The surface this binder covers is mostly helical, with a little loop at its edges. It offers a hydrophobic patch, including a tryptophan, a methionine and several aliphatic side chains, mixed with polar and charged groups. It belongs to the KEOPS complex Pcc1-like subunit from Euryarchaeota, and the binder is a 121-residue nanobody.

Target sequence: MIKMDRKIKLKIYTPNKDIVYKALKMEIDSAPYKKTSTIFENNEDFLYLQISSKDLSALRGTFNSYMNWLKVIMENLDE

Starting nanobody: QVQLVESGGGLVQAGGSLRLSCAASGFTSSTYVMWWYRQAPGKEREWVAAITSDDGRTWYADSVKGRFTISRDNAKNTVYLQMNSLKPEDTAVYYCNVIGADPYGGPASYWGQGTQVTVSA

Predicted starting complex, target first:
């Protein structure tokens, strides 16, 4: 396992957990980010998102991209 | 560029059925979530149903669960909304929607023009 220097860990609480998970998961799985590693899990009470990278610029870029997608997904669900 | 065209709306008596279609084109991704929304006069737009393009999982708003069925034909790039047991409160303009990548790779929401459904008492 490659050791990552920096991580961002998020718990995401939404009343529409399953559809938010699937929609964001599809974008995460299709994303071309080569310098970051992502864990995205649909837990009982929340969605868990972890982004890891030794490249701080890549970490920030990946996080911003996922947040932009999450925002549009949640707006579609009137959250 | 993503384009969505709805069809199949009309006037129907309460208890009746209609089938809406949403023809899609211009996708840059093979995986996406397709959404149906509706907006009644004087009300905010609300989502109705969703379906995934890859495995066909479906979700429904509580107000339509058991009466509406979303489905897809990936060969035609078309999503359907079968509406049964229609009620006057289902009267609305129905829109299809997808979230996709804009030309710069960011998320954008794409909407069709809408199709009117009117359910008479």
């Amino acid at each position: 396992m490659i050791k990552m220097d920096r991580k961002i860990k998020l718990k995401i609480y939404t009343p529409n957990k399953d559809i938010v998970y699937k929609a964001l998961k599809m974008e995460i799985d299709s994303a071309p980010y080569k310098k970051t590693s992502t864990i995205f899990e649909n837990n009982e009470d929340f969605l868990y998102l972890q982004i890891s990278s030794k490249d701080l610029s890549a970490l920030r870029g990946t996080f911003n991209s996922y947040m932009n997608w999450l925002k549009v997904i949640m707006e579609n669900l009137d959250e | 560029q993503v384009q969505l065209v709805e069809s199949g709306g009309g006037l129907v008596q309460a208890g009746g059925s209609l089938r809406l279609s949403c023809a899609a084109s211009g996708f840059t991704s093979s995986t996406y979530v397709m959404w149906w929304y509706r907006q009644a006069p004087g009300k905010e737009r609300e989502w109705v149903a969703a379906i995934t393009s890859d495995d066909g999982r479906t979700w429904y708003a509580d107000s339509v669960k058991g009466r509406f069925t979303i489905s897809r034909d990936n060969a035609k790039n078309t999503v359907y909304l079968q509406m049964n047991s229609l009620k006057p409160e289902d009267t609305a303009v129905y829109y299809c929607n997808v979230i996709g990548a804009d030309p710069y790779g960011g998320p954008a929401s794409y909407w069709g023009q809408g199709t009117q459904v009117t359910v008479s008492a």

Nothing here is measured: the structures are predictions, and every verdict on binding is inferred from them. Residues are numbered sequentially along each chain, without an antibody scheme. Each mutant is built on the best design so far, the incumbent, and its replacements are carried forward only if it ranks higher.

## Mutant 1: position 107

The first replacement is P to Y at position 107, in CDR3, where the proline rests against the target's N68, W69 and V72. Applied to the starting design, it yields a looser predicted binder. The mutant cannot be placed reliably on the target, so its contacts are unknown. Perhaps the larger ring is hard to accommodate with the rest of the binder as it stands.

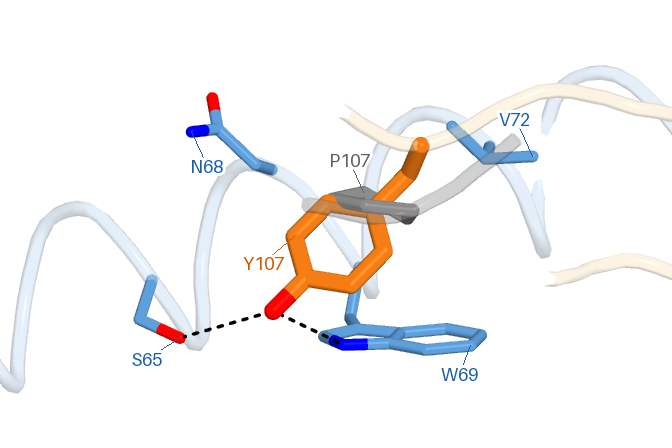
P to Y at position 107, with the old side chain in gray, the new one in orange and target S65, N68, W69 and V72 in blue. The close-ups each come from a single predicted structure, whose polar contacts are dashed; the discussion ignores those that don't recur across predictions.

## Mutant 2: positions 55, 99 and 109

This mutant combines D to N at position 55, I to Y at position 99 and S to N at position 109. Binder D55 forms a salt bridge with target K22, binder I99 lies against target W69, V72, I73 and N76, and binder S109 hydrogen-bonds to that same N76.

The result is likely a far poorer binder than the incumbent, with no dependable predicted pose. Lost charge pairing and crowding at position 99 are both plausible causes.

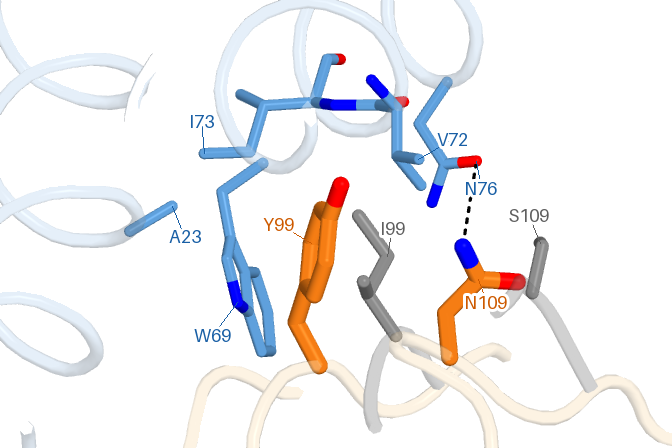
I to Y at position 99 and S to N at position 109, near target A23, W69, V72, I73 and N76.

## Mutant 3: positions 52, 59 and 107

Next come T to D at position 52, W to M at position 59 and P to I at position 107. The threonine touches target K22 and M26, the tryptophan target D18, I19 and K22, and the proline target N68, W69 and V72.

These replacements are predicted to leave the nanobody binding much less tightly. Its placement is uncertain. Giving up a broad aromatic face while adding a charge beside a methionine may weaken the packing.

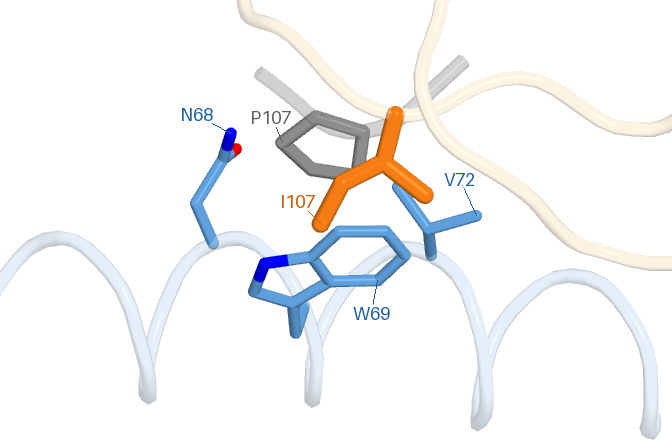
P to I at position 107, beside target N68, W69 and V72.

## Mutant 4: positions 35, 99 and 105

The replacements are W to H at position 35, I to K at position 99 and G to P at position 105. Binder W35 covers target I19, N76 and L77, binder I99 meets the patch around target V72, and binder G105 grazes target W69.

Together they yield a much looser predicted binder, without a trustworthy pose. Polar side chains may be poor substitutes on this greasy surface, since burying a lysine is costly, though the proline could also distort CDR3.

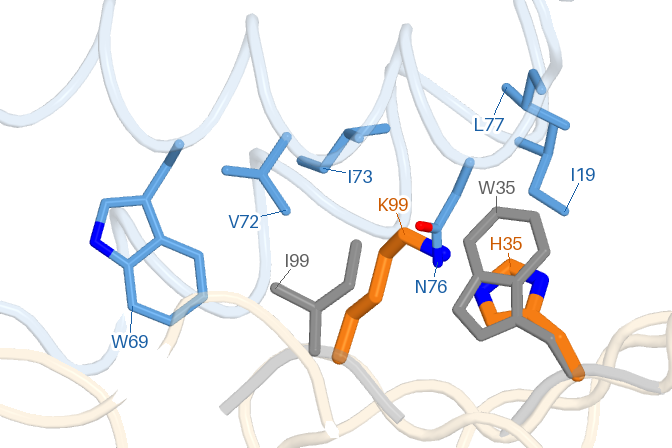
I to K at position 99 and W to H at position 35, laid onto the incumbent's pose near target I19, W69, V72, I73, N76 and L77.

## Mutant 5: positions 54, 55 and 99

Here the binder takes D to W at position 54, D to N at position 55 and I to S at position 99. Both aspartates pair with target K22, while the isoleucine contacts target W69, V72, I73 and N76.

The prediction is a far poorer binder than the incumbent, and no clear binding mode emerges. The mutant gives up both charge pairing and hydrophobic bulk, and either could matter.

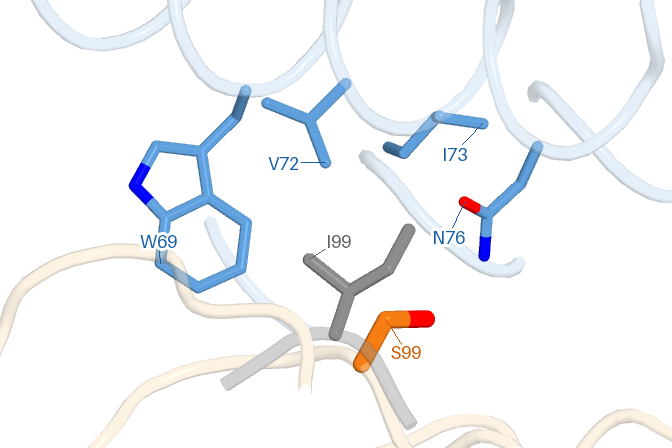
I to S at position 99, laid onto the incumbent's pose beside target W69, V72, I73 and N76.

## Mutant 6: positions 97, 100 and 101

CDR3 receives N to Q at position 97, G to R at position 100 and A to K at position 101. The asparagine hydrogen-bonds to target N76, and the glycine and alanine only brush target W69.

This set is expected to leave the nanobody holding the target far less tightly. With no reliable pose, the cause is a guess: glutamine may overreach its partner, or the long cationic side chains may not fit.

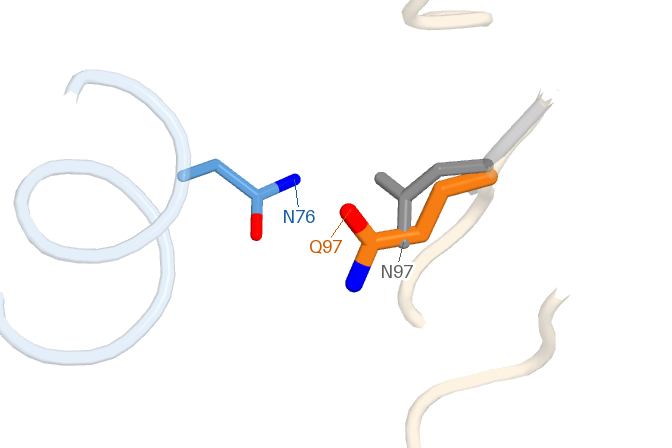
N to Q at position 97, laid onto the incumbent's pose beside target N76.

## Mutant 7: positions 32, 103 and 107

This mutant carries Y to R at position 32, P to R at position 103 and P to Y at position 107. Binder Y32 skims target M26, binder P103 has no consistent partner, and binder P107 rests on target N68, W69 and V72.

The combination yields a tighter predicted binder and becomes the incumbent. Binder R32 forms a salt bridge with target E27, while binder Y107 hydrogen-bonds to that glutamate and lies against it and target W69 and V72. Binder R103 makes no lasting contact. Elsewhere, binder R57 pairs with target D18, and some packing is lost.

Since the tyrosine alone ranks lower, its effect seems to depend on its company, possibly through the shared engagement of target E27.

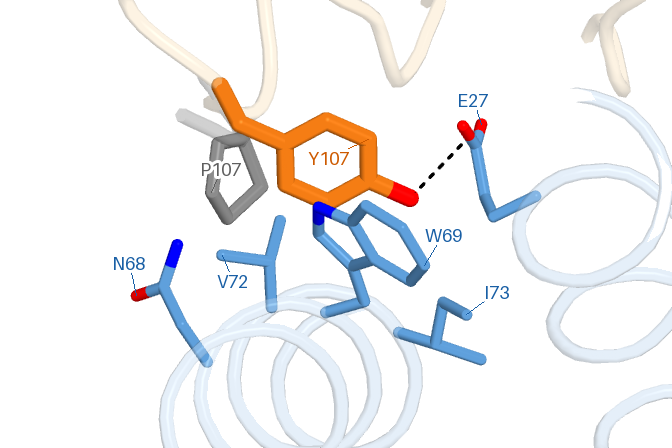
P to Y at position 107, among target E27, N68, W69, V72 and I73.

## Mutant 8: positions 33 and 106

The replacements are V to Q at position 33 and G to L at position 106. The valine, in CDR1, sits against target A23, and the glycine has no regular contact.

The pair is predicted to leave the nanobody binding more tightly, and both are kept. Binder Q33 hydrogen-bonds to the backbone of target A23 and reaches target W69, whereas binder L106 only grazes target N68. The pose shifts: binder W35 trades target L77 for A23 and I73, and binder R45 takes over from binder Y37 in bonding to the backbone of target N76. Glutamine's reach and polar tip may explain the gain, but the leucine could contribute.

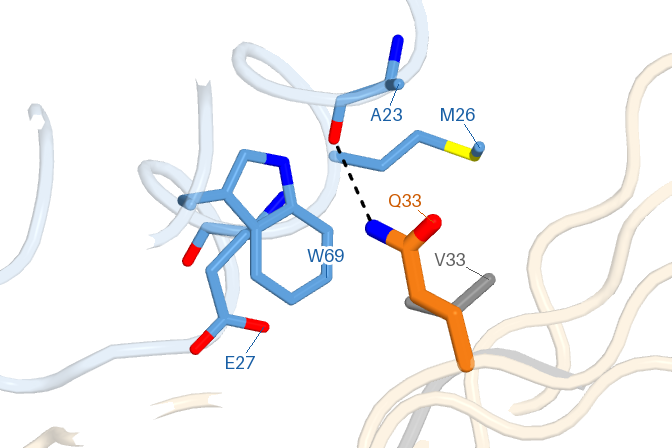
V to Q at position 33, with the old binder laid onto the new pose near target A23, M26, E27 and W69.

## Mutant 9: position 34

M to E at position 34 changes a CDR1 residue with no persistent target contact. The mutant is likely a far poorer binder than the incumbent, by prediction.

The glutamate finds no partner on the target either, but its neighbours rearrange. Binder R32 loses its salt bridge to target E27, and binder Q33 leaves target W69 and bonds to target E27. This position usually points into a nanobody's core, so a buried charge may be disturbing the loop.

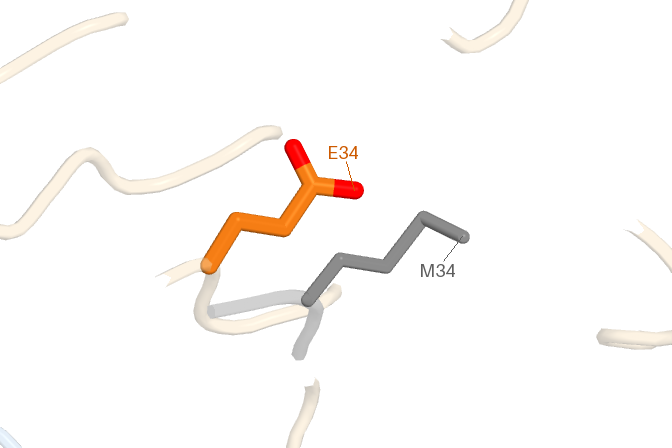
M to E at position 34, with no target residue close enough to draw.

## Mutant 10: position 59

W to D at position 59 replaces a CDR2 ring lying against target I19 and K22. It yields a looser predicted binder.

The aspartate touches target K22 and forms a salt bridge with it, but does not reach target I19. An ion pair that competes with water apparently fails to repay the loss of the tryptophan's broad surface.

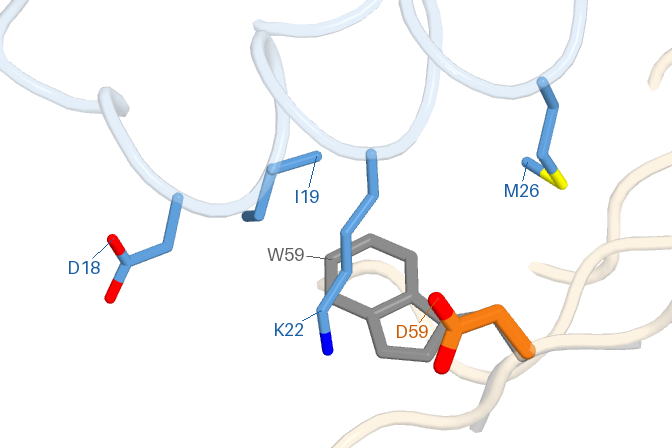
W to D at position 59, beside target D18, I19, K22 and M26.

## Mutant 11: position 52

T to I at position 52 alters a residue that touches target M26. The replacement is expected to leave the nanobody binding less tightly.

Isoleucine still meets the methionine, but binder R57 loses its hydrogen bond to that residue's backbone, and binder Q33 and W35 lose target W69 and I73 respectively. Other contacts form, yet the extra bulk or missing hydroxyl may unsettle the fit.

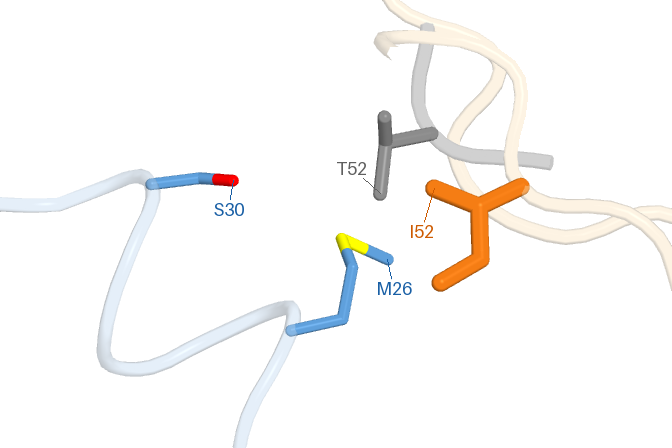
T to I at position 52, beside target M26 and S30.

## Mutant 12: position 59

W to Y at position 59 puts a different aromatic where tryptophan meets target I19 and K22. The computed verdict is a far poorer binder than the incumbent.

The tyrosine settles on target M26 instead. Losses extend across the interface, including binder W35 against target I73 and binder Y107 against target S65. Tryptophan's particular size and shape seem to matter, although the contacts do not explain why tyrosine costs more than aspartate.

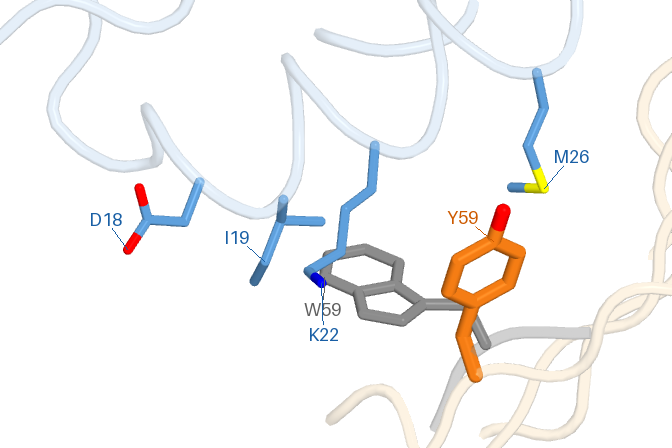
W to Y at position 59, beside target D18, I19, K22 and M26.

## Mutant 13: positions 33, 50 and 108

This mutant has Q to E at position 33, A to W at position 50 and A to L at position 108. The glutamine engages the backbone of target A23 and touches target W69, while the alanines lightly brush target M26 and V72 respectively.

These replacements are predicted to leave the nanobody binding far less tightly, and its pose is unresolved. Glutamate cannot donate a hydrogen bond as glutamine does and may repel target E27. The larger side chains could also clash.

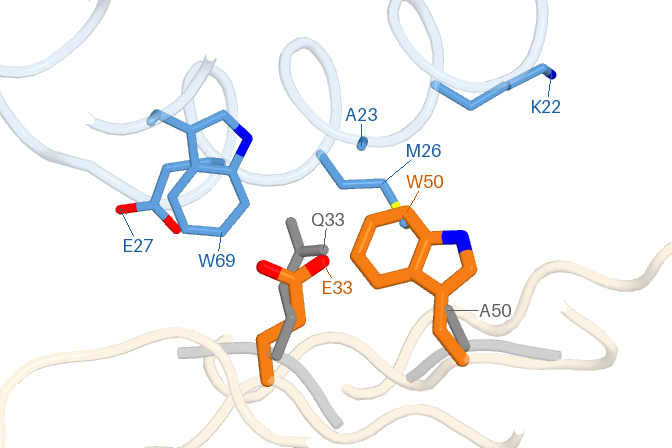
Q to E at position 33 and A to W at position 50, laid onto the incumbent's pose near target K22, A23, M26, E27 and W69.

## Mutant 14: positions 33 and 52

Q to V at position 33 restores the starting residue, alongside T to Y at position 52. The glutamine contacts target A23 and W69, and the threonine target M26. The pair yields a much looser predicted binder.

The valine only skims target A23 and M26, while the tyrosine leans on target K22 and M26. Binder R57 also loses its hydrogen bond to target S30. Losing glutamine's backbone bond and crowding position 52 could each contribute.

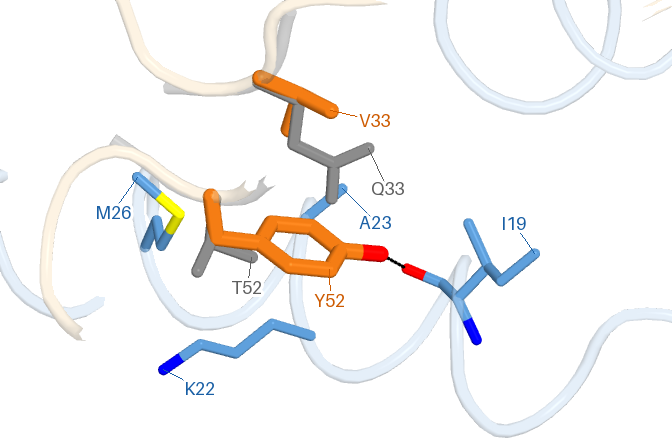
T to Y at position 52 and Q to V at position 33, with the old binder laid onto the new pose near target I19, K22, A23 and M26.

## Mutant 15: position 107

Y to P at position 107 is also a reversion. The tyrosine hydrogen-bonds to target E27, makes a backbone hydrogen bond with target N68, and lies against both, as well as target S65 and W69. The prediction is a far poorer binder than the incumbent.

Proline returns to target N68, W69 and V72 without those bonds, and binder R57 loses its bonds to target M26 and S30. This single replacement isolates the tyrosine's value in the present setting, probably because it combines packing with polar contacts.

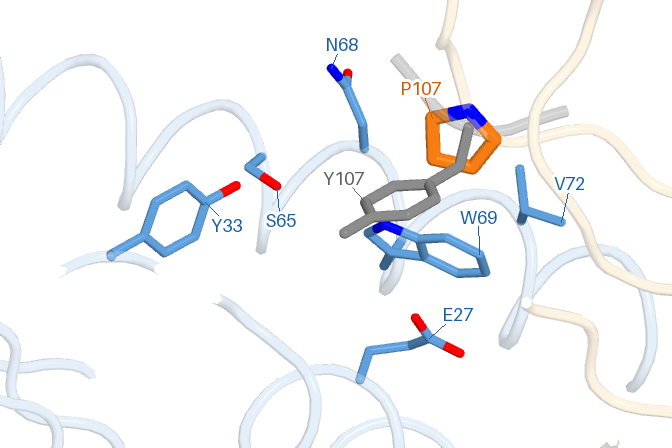
Y to P at position 107, among target E27, Y33, S65, N68, W69 and V72.

## Mutant 16: position 97

N to F at position 97 changes a residue that hydrogen-bonds to target N76. It is expected to leave the nanobody binding much less tightly.

No convincing pose is found. A phenyl ring cannot reproduce the amide's hydrogen bond, and the site may have little room for anything larger than asparagine.

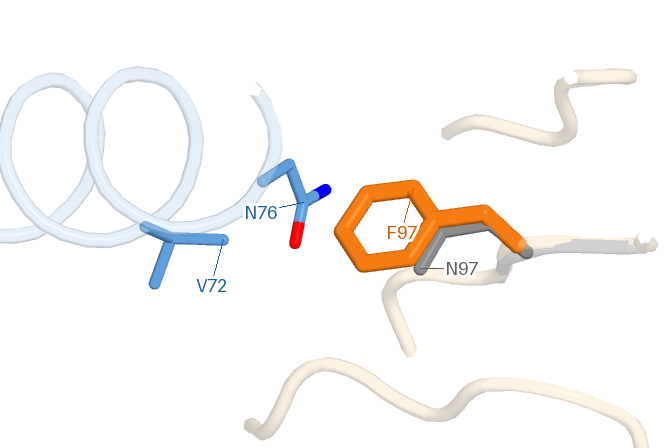
N to F at position 97, laid onto the incumbent's pose beside target V72 and N76.

## Mutant 17: position 101

A to L at position 101 enlarges a CDR3 residue that has no stable target contact in the incumbent. The mutant is predicted to be a better binder and takes the incumbent's place.

Leucine also makes no lasting contact, though binder Y37 now touches target L77. The contacts offer little explanation, and an indirect effect on loop shape is only a possibility.

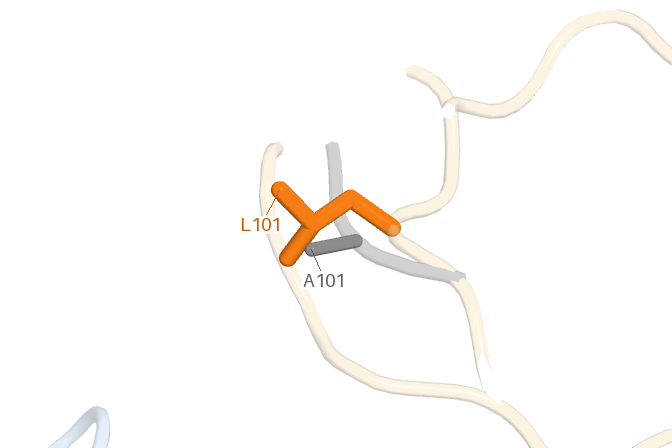
A to L at position 101, with no target residue close enough to draw.

## What the predictions favor

The best design is mutant 17, with predicted binding far better than that of the start. It keeps R32, R103 and Y107 from mutant 7, Q33 and L106 from mutant 8, and its own L101.

Final nanobody: QVQLVESGGGLVQAGGSLRLSCAASGFTSSTRQMWWYRQAPGKEREWVAAITSDDGRTWYADSVKGRFTISRDNAKNTVYLQMNSLKPEDTAVYYCNVIGLDRYGLYASYWGQGTQVTVSA

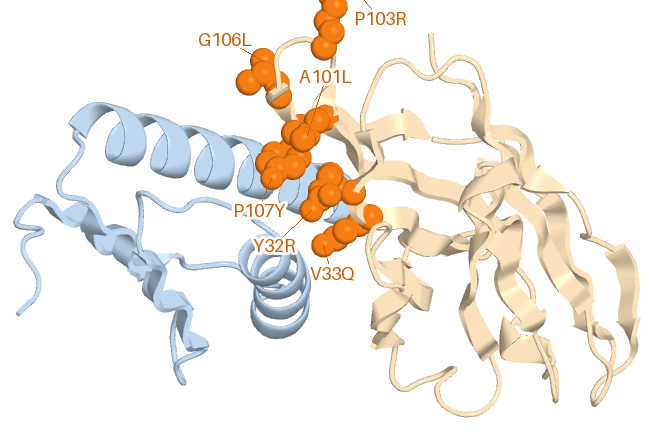
The whole final complex, with the target in pale blue, the binder in pale orange and side chains that differ from the start as orange spheres.

The predictions favor hydrophobic cover over the target's helices. In the final, confidently modelled interface, binder W35, Y37, W47 and I99 between them cover target I19, A23, W69, V72, I73 and L77. Against target K22 and M26, tryptophan is preferred at binder position 59, with a small threonine at position 52 beside the methionine.

Around that packing, they favor polar side chains of the right reach. Binder R32 and Y107 engage target E27, with the tyrosine favored only alongside other replacements. Binder Q33 bonds to the backbone of target A23, binder R57 to target M26 and S30, and binder R45, N97 and S109 to target N76.

They argue against a negative charge at binder position 34, smaller residues at 59 and added bulk at 52 or 97. Replacing binder I99 also looks risky, though it is only ever changed together with other residues. A new salt bridge is unlikely to be worth having if it costs the packing already in place.